The starting design is an antibody Fv that sits against a largely helical surface of a DUF892 family protein from Chitinophagaceae. All structures and binding changes described here are predictions of a computational model, and none is an experimental observation.

Target sequence: MTEEDARFYRLAALLNEAILHDFESVVRLLYRVDVPEKKVRAALAENNADAGTVLARLLLEREREKAASRARYRMPDEDIPEDERW

Starting design: VH: EVQLVESGGGLVKPGGSLRLSCAASGFTFSNYYMNWVRQAPGKGLEWVGRIESKASGAPTDYAAPVKGRFTISRDDSKNTLYLQMNSLKSEDTAVYYCTTLSINLLTLELSSYWGQGTLVTVSS VL: QSVLTQPPSVSGAPGQRVTISCTGSSSNSVRPNYLYWYQQLPGTAPKLIIYGGIIRASGVPDRFSASKSGPSASLAITGLQAEDEADYYCQSALLGPSIVFVFGTGTKVTVL

Numbering runs sequentially along each chain, and binder residues are marked heavy or light. In CDR-H3, heavy Ile103, Leu105, Leu108 and Leu110 cover a mostly nonpolar patch around target Leu14. Heavy Tyr33 and light Tyr36 both hydrogen-bond to target Glu17, while other light-chain residues reach target Tyr9, Leu20 and Asp50.

## Round 1

Compared with the starting design, light N33L+Y34L+Y51S is predicted to bind far worse. In CDR-L1, light Asn33 originally hydrogen-bonds to target Asp50, and light Tyr34 to the backbone of target Asn16. Leucine side chains can make neither bond, and serine is probably too small to replace framework light Tyr51 against target Ala13 and Leu14. The variant cannot be placed reliably, so these explanations are inferences.

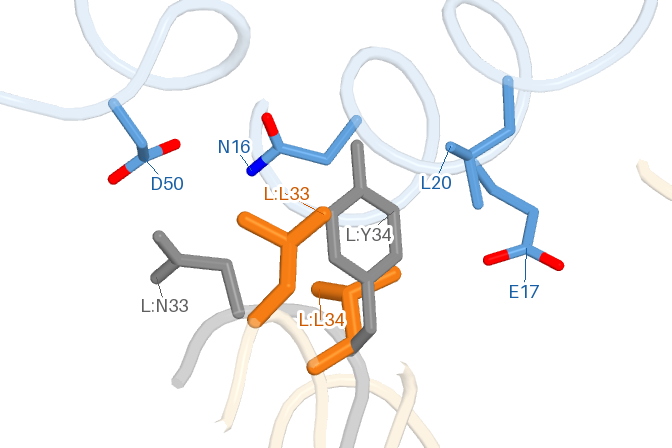
Light N33L+Y34L laid onto the starting pose near target Asn16, Leu20 and Asp50, with old side chains gray, new ones orange and target residues blue. The close-ups each come from a single predicted structure, whose polar contacts are dashed; the text follows the consensus of the predictions, so the two can differ.

## Round 2

With heavy L105N + light I99V, the modelled interaction suffers severely. Heavy Leu105 normally nestles among target Leu14, Leu15, Ala18, Ser25, Val26 and Leu29, where a polar amide would probably be poorly accommodated. Valine also shortens light Ile99, which rests on target Leu20. No dependable pose emerges, and the two effects cannot be separated.

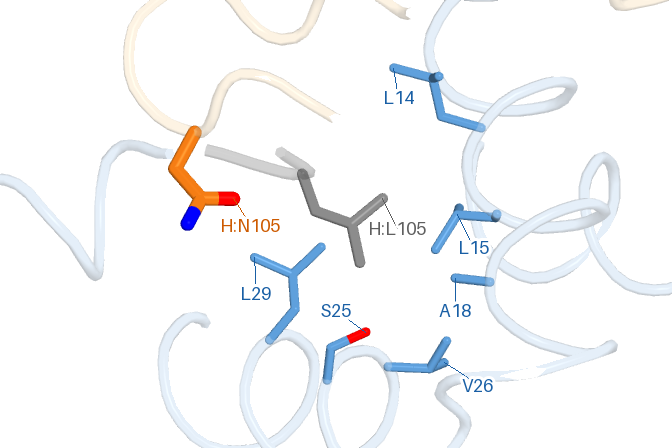
Heavy L105N superimposed on the starting pose, among target Leu14, Leu15, Val26 and Leu29.

## Round 3

Our model suggests that heavy N104W+L105Y + light Y36K greatly hinders recognition of the target. Large rings replace heavy Asn104, which only grazes target Leu14, and the closely surrounded heavy Leu105, so crowding is plausible. Lysine could in principle pair with target Glu17 in place of the light Tyr36 hydrogen bond, but the binding geometry is too uncertain to tell.

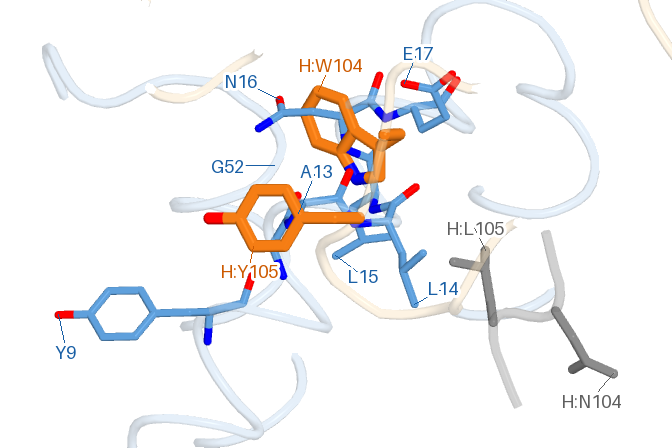
Heavy N104W+L105Y overlaid on the starting pose, near target Ala13, Leu14 and Leu15.

## Round 4

Predicted binding of heavy Y33L + light I55F is better than that of the starting design. In CDR-H1, heavy Leu33 gives up the hydrogen bond to target Glu17 but touches target Leu20 as well as His21. In CDR-L2, light Phe55 keeps target Tyr9 and Arg10 and extends to Ala13. Light Tyr51 also gains a hydrogen bond to target Arg10. Broader nonpolar coverage may outweigh the losses, although neither change is isolated. This variant becomes the parent sequence.

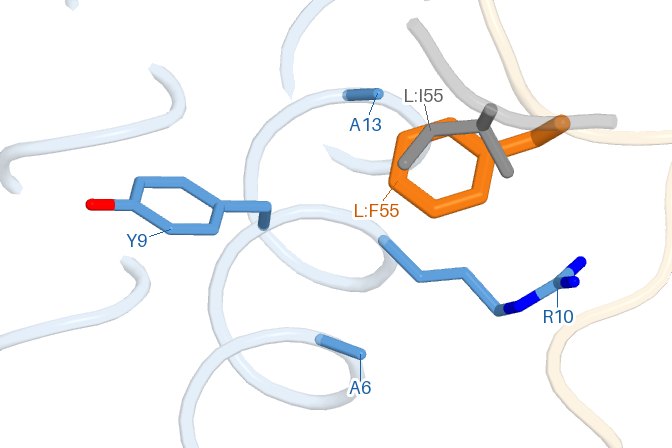
Light I55F beside target Tyr9, Arg10 and Ala13.

## Round 5

The computed interaction suffers with heavy L106F + light Y34D. Heavy Phe106 simply retains the leucine's contact with target Arg32. Light Asp34 has no stable partner, and both it and light Ile99 lose touch with target Leu20. A short, charged side chain is probably a poor cover for that leucine.

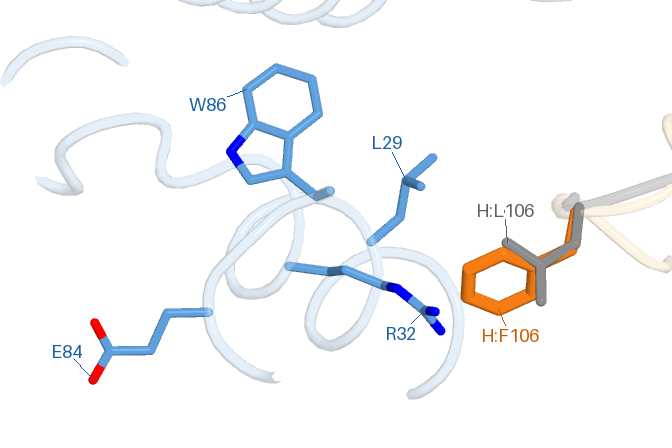
Heavy L106F near target Leu29, Arg32 and Trp86.

## Round 6

Heavy I103A + light F55L is predicted to hinder recognition. Heavy Ile103 spans target Glu17, Ala18 and His21, whereas alanine reaches only Ala18, and light Leu55 loses target Ala13. New contacts from light Gly52 and Ile54 to target Tyr9 apparently do not compensate for the two smaller side chains.

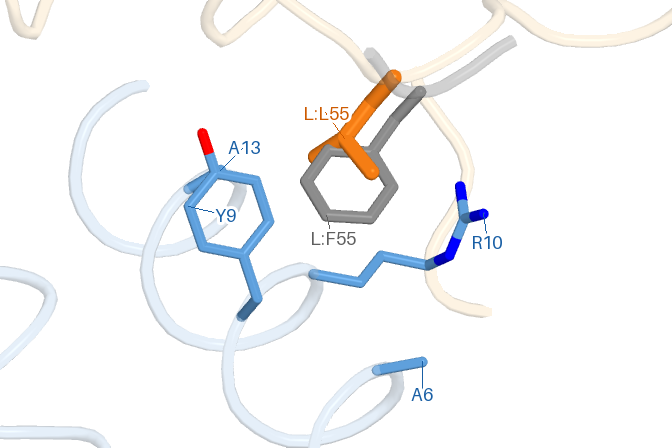
Light F55L against target Tyr9, Arg10 and Ala13.

## Round 7

Against the parent sequence, the model judges heavy L33M + light Y51R a worse binder. Light Arg51 forms a salt bridge with target Glu17, but gives up the tyrosine's packing on target Leu14 and replaces a hydrogen bond to target Arg10 with a nearby like charge. Heavy Met33 also loses target Leu20. Repulsion and lost packing may together cost more than the salt bridge returns.

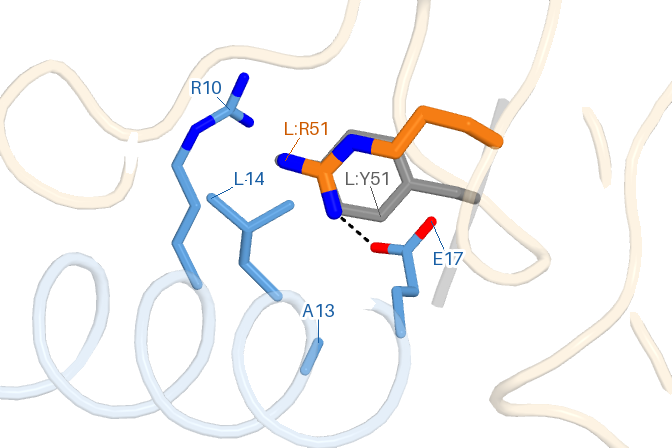
Light Y51R with target Arg10, Leu14 and Glu17.

## Round 8

With heavy Y32H+I103Y, the predicted interaction suffers greatly. Heavy position 32 stays at the margin of the interface. Heavy Tyr103 leaves target Glu17 and reaches target Asp22, hydrogen-bonding to its backbone. The ring may fit less comfortably than isoleucine, but the contacts do not explain so large a decline.

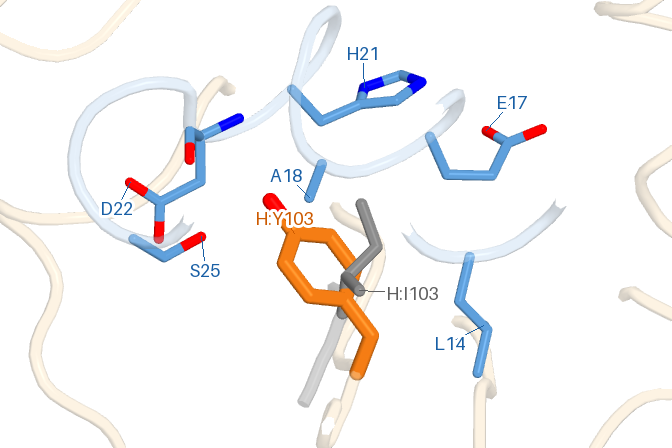
Heavy I103Y near target Glu17, Ala18, His21 and Asp22.

## Round 9

The model suggests that heavy N35D+L108T severely impairs recognition. Heavy Leu108 lies along target Arg7, Arg10, Leu11 and Leu14, a stretch that the shorter, more polar threonine may cover poorly. Heavy Asn35 has no persistent target contact, so a charge there might act by disturbing the Fv itself. Without a trustworthy pose, both possibilities remain open.

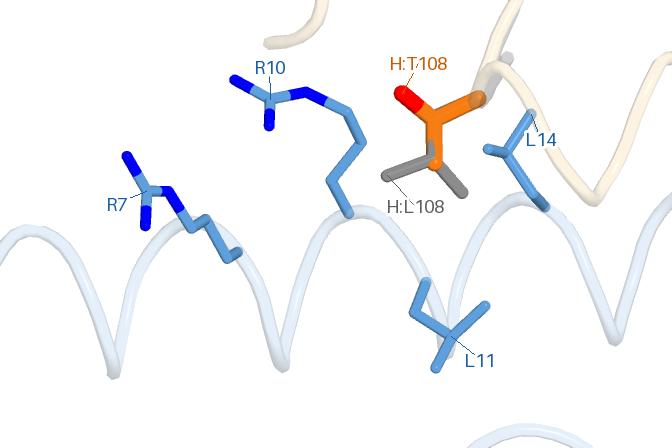
Heavy L108T laid onto the parent pose, beside target Arg7, Arg10, Leu11 and Leu14.

## Round 10

Heavy L105M+E109L is computed to bind far worse than the parent sequence. Heavy Met105 keeps target Leu14 and Leu15 but loses Ala18, Ser25, Val26 and Leu29, while heavy position 109 only brushes target Leu14 in either form. This suggests that leucine's branched shape matters at heavy 105, beyond its hydrophobicity, although removing the glutamate could also contribute.

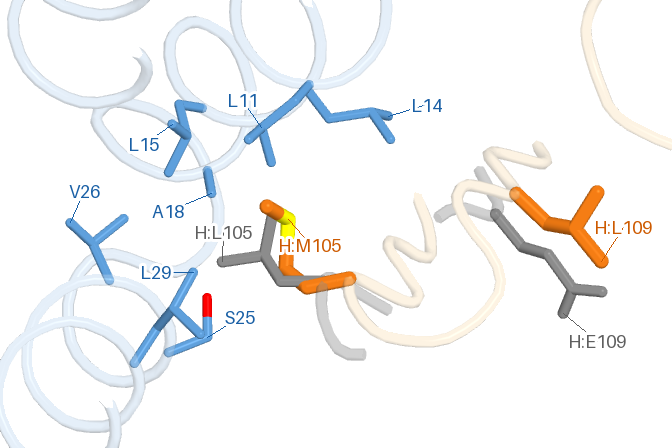
Heavy L105M+E109L with target Leu14, Leu15, Val26 and Leu29.

## Round 11

With heavy L33T+L101Y + light Y34F, the modelled interaction benefits. Heavy Thr33 hydrogen-bonds to the backbone of target Leu20, and its own backbone bonds to that of target His21. Heavy Tyr101 stays on target His21, and light Phe34 touches target Asn16 as well as Leu20. Heavy Arg50 also gains a bond to the target Leu20 backbone, while heavy Asn31 and Tyr32 meet target Glu24 and Asp22, respectively. The small, polar threonine may let CDR-H1 settle closer, but the gain belongs to all three changes, which are carried forward.

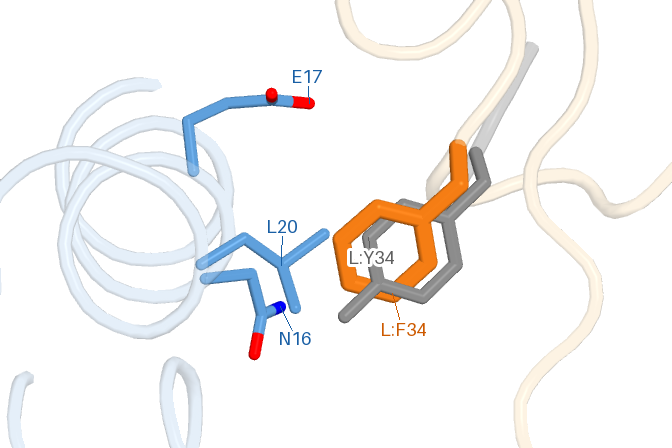
Light Y34F beside target Asn16, Glu17 and Leu20.

## Round 12

Heavy Y101L + light G52F is expected to hinder recognition greatly. Heavy Leu101 still touches target His21, and light Phe52 reaches target Ala13 and Asn16, where glycine hardly met the target. The contacts alone do not account for the result. Lost aromatic packing on the histidine, or strain from replacing a loop glycine, could contribute.

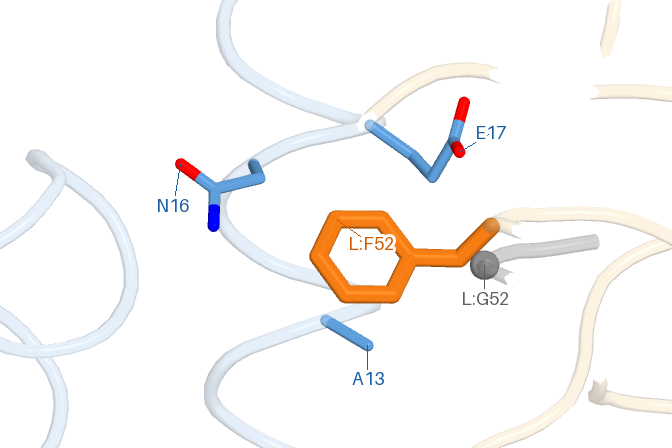
Light G52F near target Ala13, Asn16 and Glu17.

## Round 13

The model rates heavy Y32I + light F34Y a better binder than the parent sequence. Heavy Ile32 rests on target Asp22 as the tyrosine did, and the restored light Tyr34 keeps target Asn16 and Leu20. With the partners unchanged, the source of the gain is unclear. Both changes enter the parent sequence.

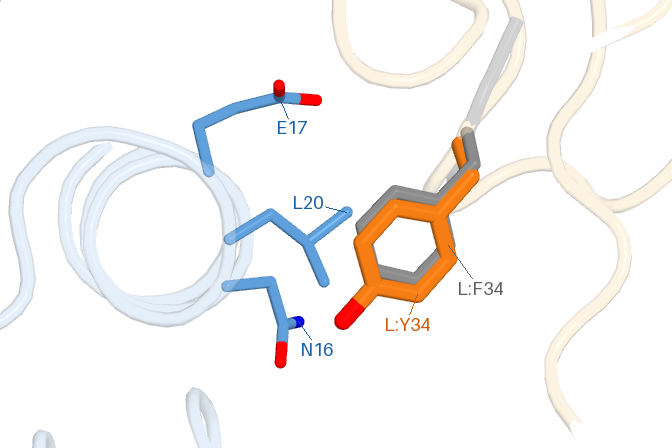
Light F34Y beside target Asn16, Glu17 and Leu20.

## Round 14

With heavy T33L + light G52F, the predicted interaction suffers. Heavy Leu33 keeps the backbone bond to target His21 but has no hydroxyl for the target Leu20 backbone, which also loses its bond from heavy Arg50. Light Phe52 gains target Ala13, while light Asn33 loses its bond to target Asp50. Exchanging these polar links for packing appears unfavorable.

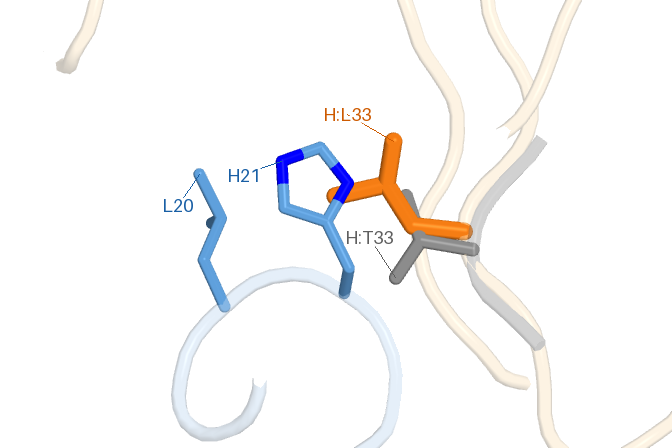
Heavy T33L against target Leu20 and His21.

## Round 15

Our model suggests that heavy L108E + light G52F weakens recognition. Heavy Glu108 forms a salt bridge with target Arg7 but no longer lies against target Arg10 and Leu14. Light Phe52 meets target Ala13 and Leu14, yet the heavy Arg50 and light Asn33 hydrogen bonds again disappear. The new contacts seem insufficient to offset these losses.

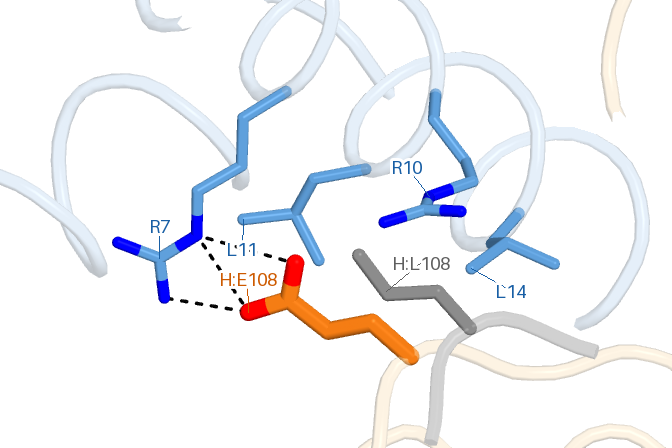
Heavy L108E near target Arg7, Arg10, Leu11 and Leu14.

## Round 16

Heavy T33L+L108E is predicted to bind worse than the parent sequence. Heavy Glu108 now pairs with both target Arg7 and Arg10 but leaves Leu11. Both bonds to the target Leu20 backbone vanish, as do those from light Asn33 to target Asp50 and light Tyr36 to target His21. Every pairing of heavy T33L, heavy L108E and light G52F falls short, which suggests that more than one is unfavorable.

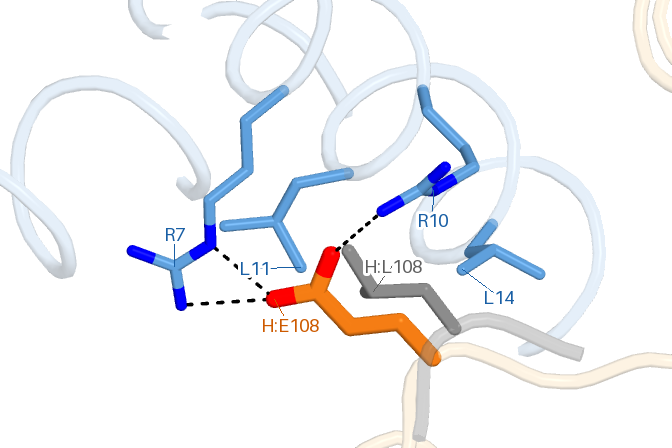
Heavy L108E with target Arg7, Arg10, Leu11 and Leu14.

## The resulting design

The best design is that of round 13, which is predicted to bind far better than the start, with a confidently modelled interface. Its net changes are heavy Y32I+Y33T+L101Y + light I55F.

Final design: VH: EVQLVESGGGLVKPGGSLRLSCAASGFTFSNITMNWVRQAPGKGLEWVGRIESKASGAPTDYAAPVKGRFTISRDDSKNTLYLQMNSLKSEDTAVYYCTTYSINLLTLELSSYWGQGTLVTVSS VL: QSVLTQPPSVSGAPGQRVTISCTGSSSNSVRPNYLYWYQQLPGTAPKLIIYGGIFRASGVPDRFSASKSGPSASLAITGLQAEDEADYYCQSALLGPSIVFVFGTGTKVTVL

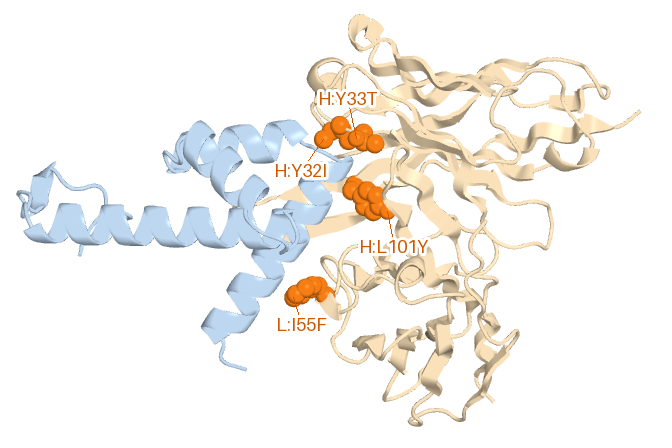
The final complex, with the target pale blue, the binder pale orange and side chains that differ from the start as orange spheres.

Because every round combines changes, the preferences of individual positions remain inferences. The predictions favor branched aliphatic side chains in CDR-H3: heavy Leu105 in the patch bounded by target Leu14 and Leu29, heavy Leu108 along target Arg7 to Leu14, and heavy Ile103 over target Glu17 and Ala18. Beside this core, they favor a small hydrogen-bonding residue at heavy 33, working with heavy Arg50 on the target Leu20 backbone. Aromatic rings complete the interface, with heavy Tyr101 on target His21, light Tyr34 on target Leu20, light Phe55 across target Tyr9 to Ala13, and light Tyr36 and Tyr51 bonded to target Glu17 and Arg10, respectively.

The predictions argue against shrinking, enlarging or adding polarity to the aliphatic core, against a charge beside target Leu20, and against a bulky ring at light Gly52. They also disfavor salt bridges gained at the expense of existing packing and hydrogen bonds.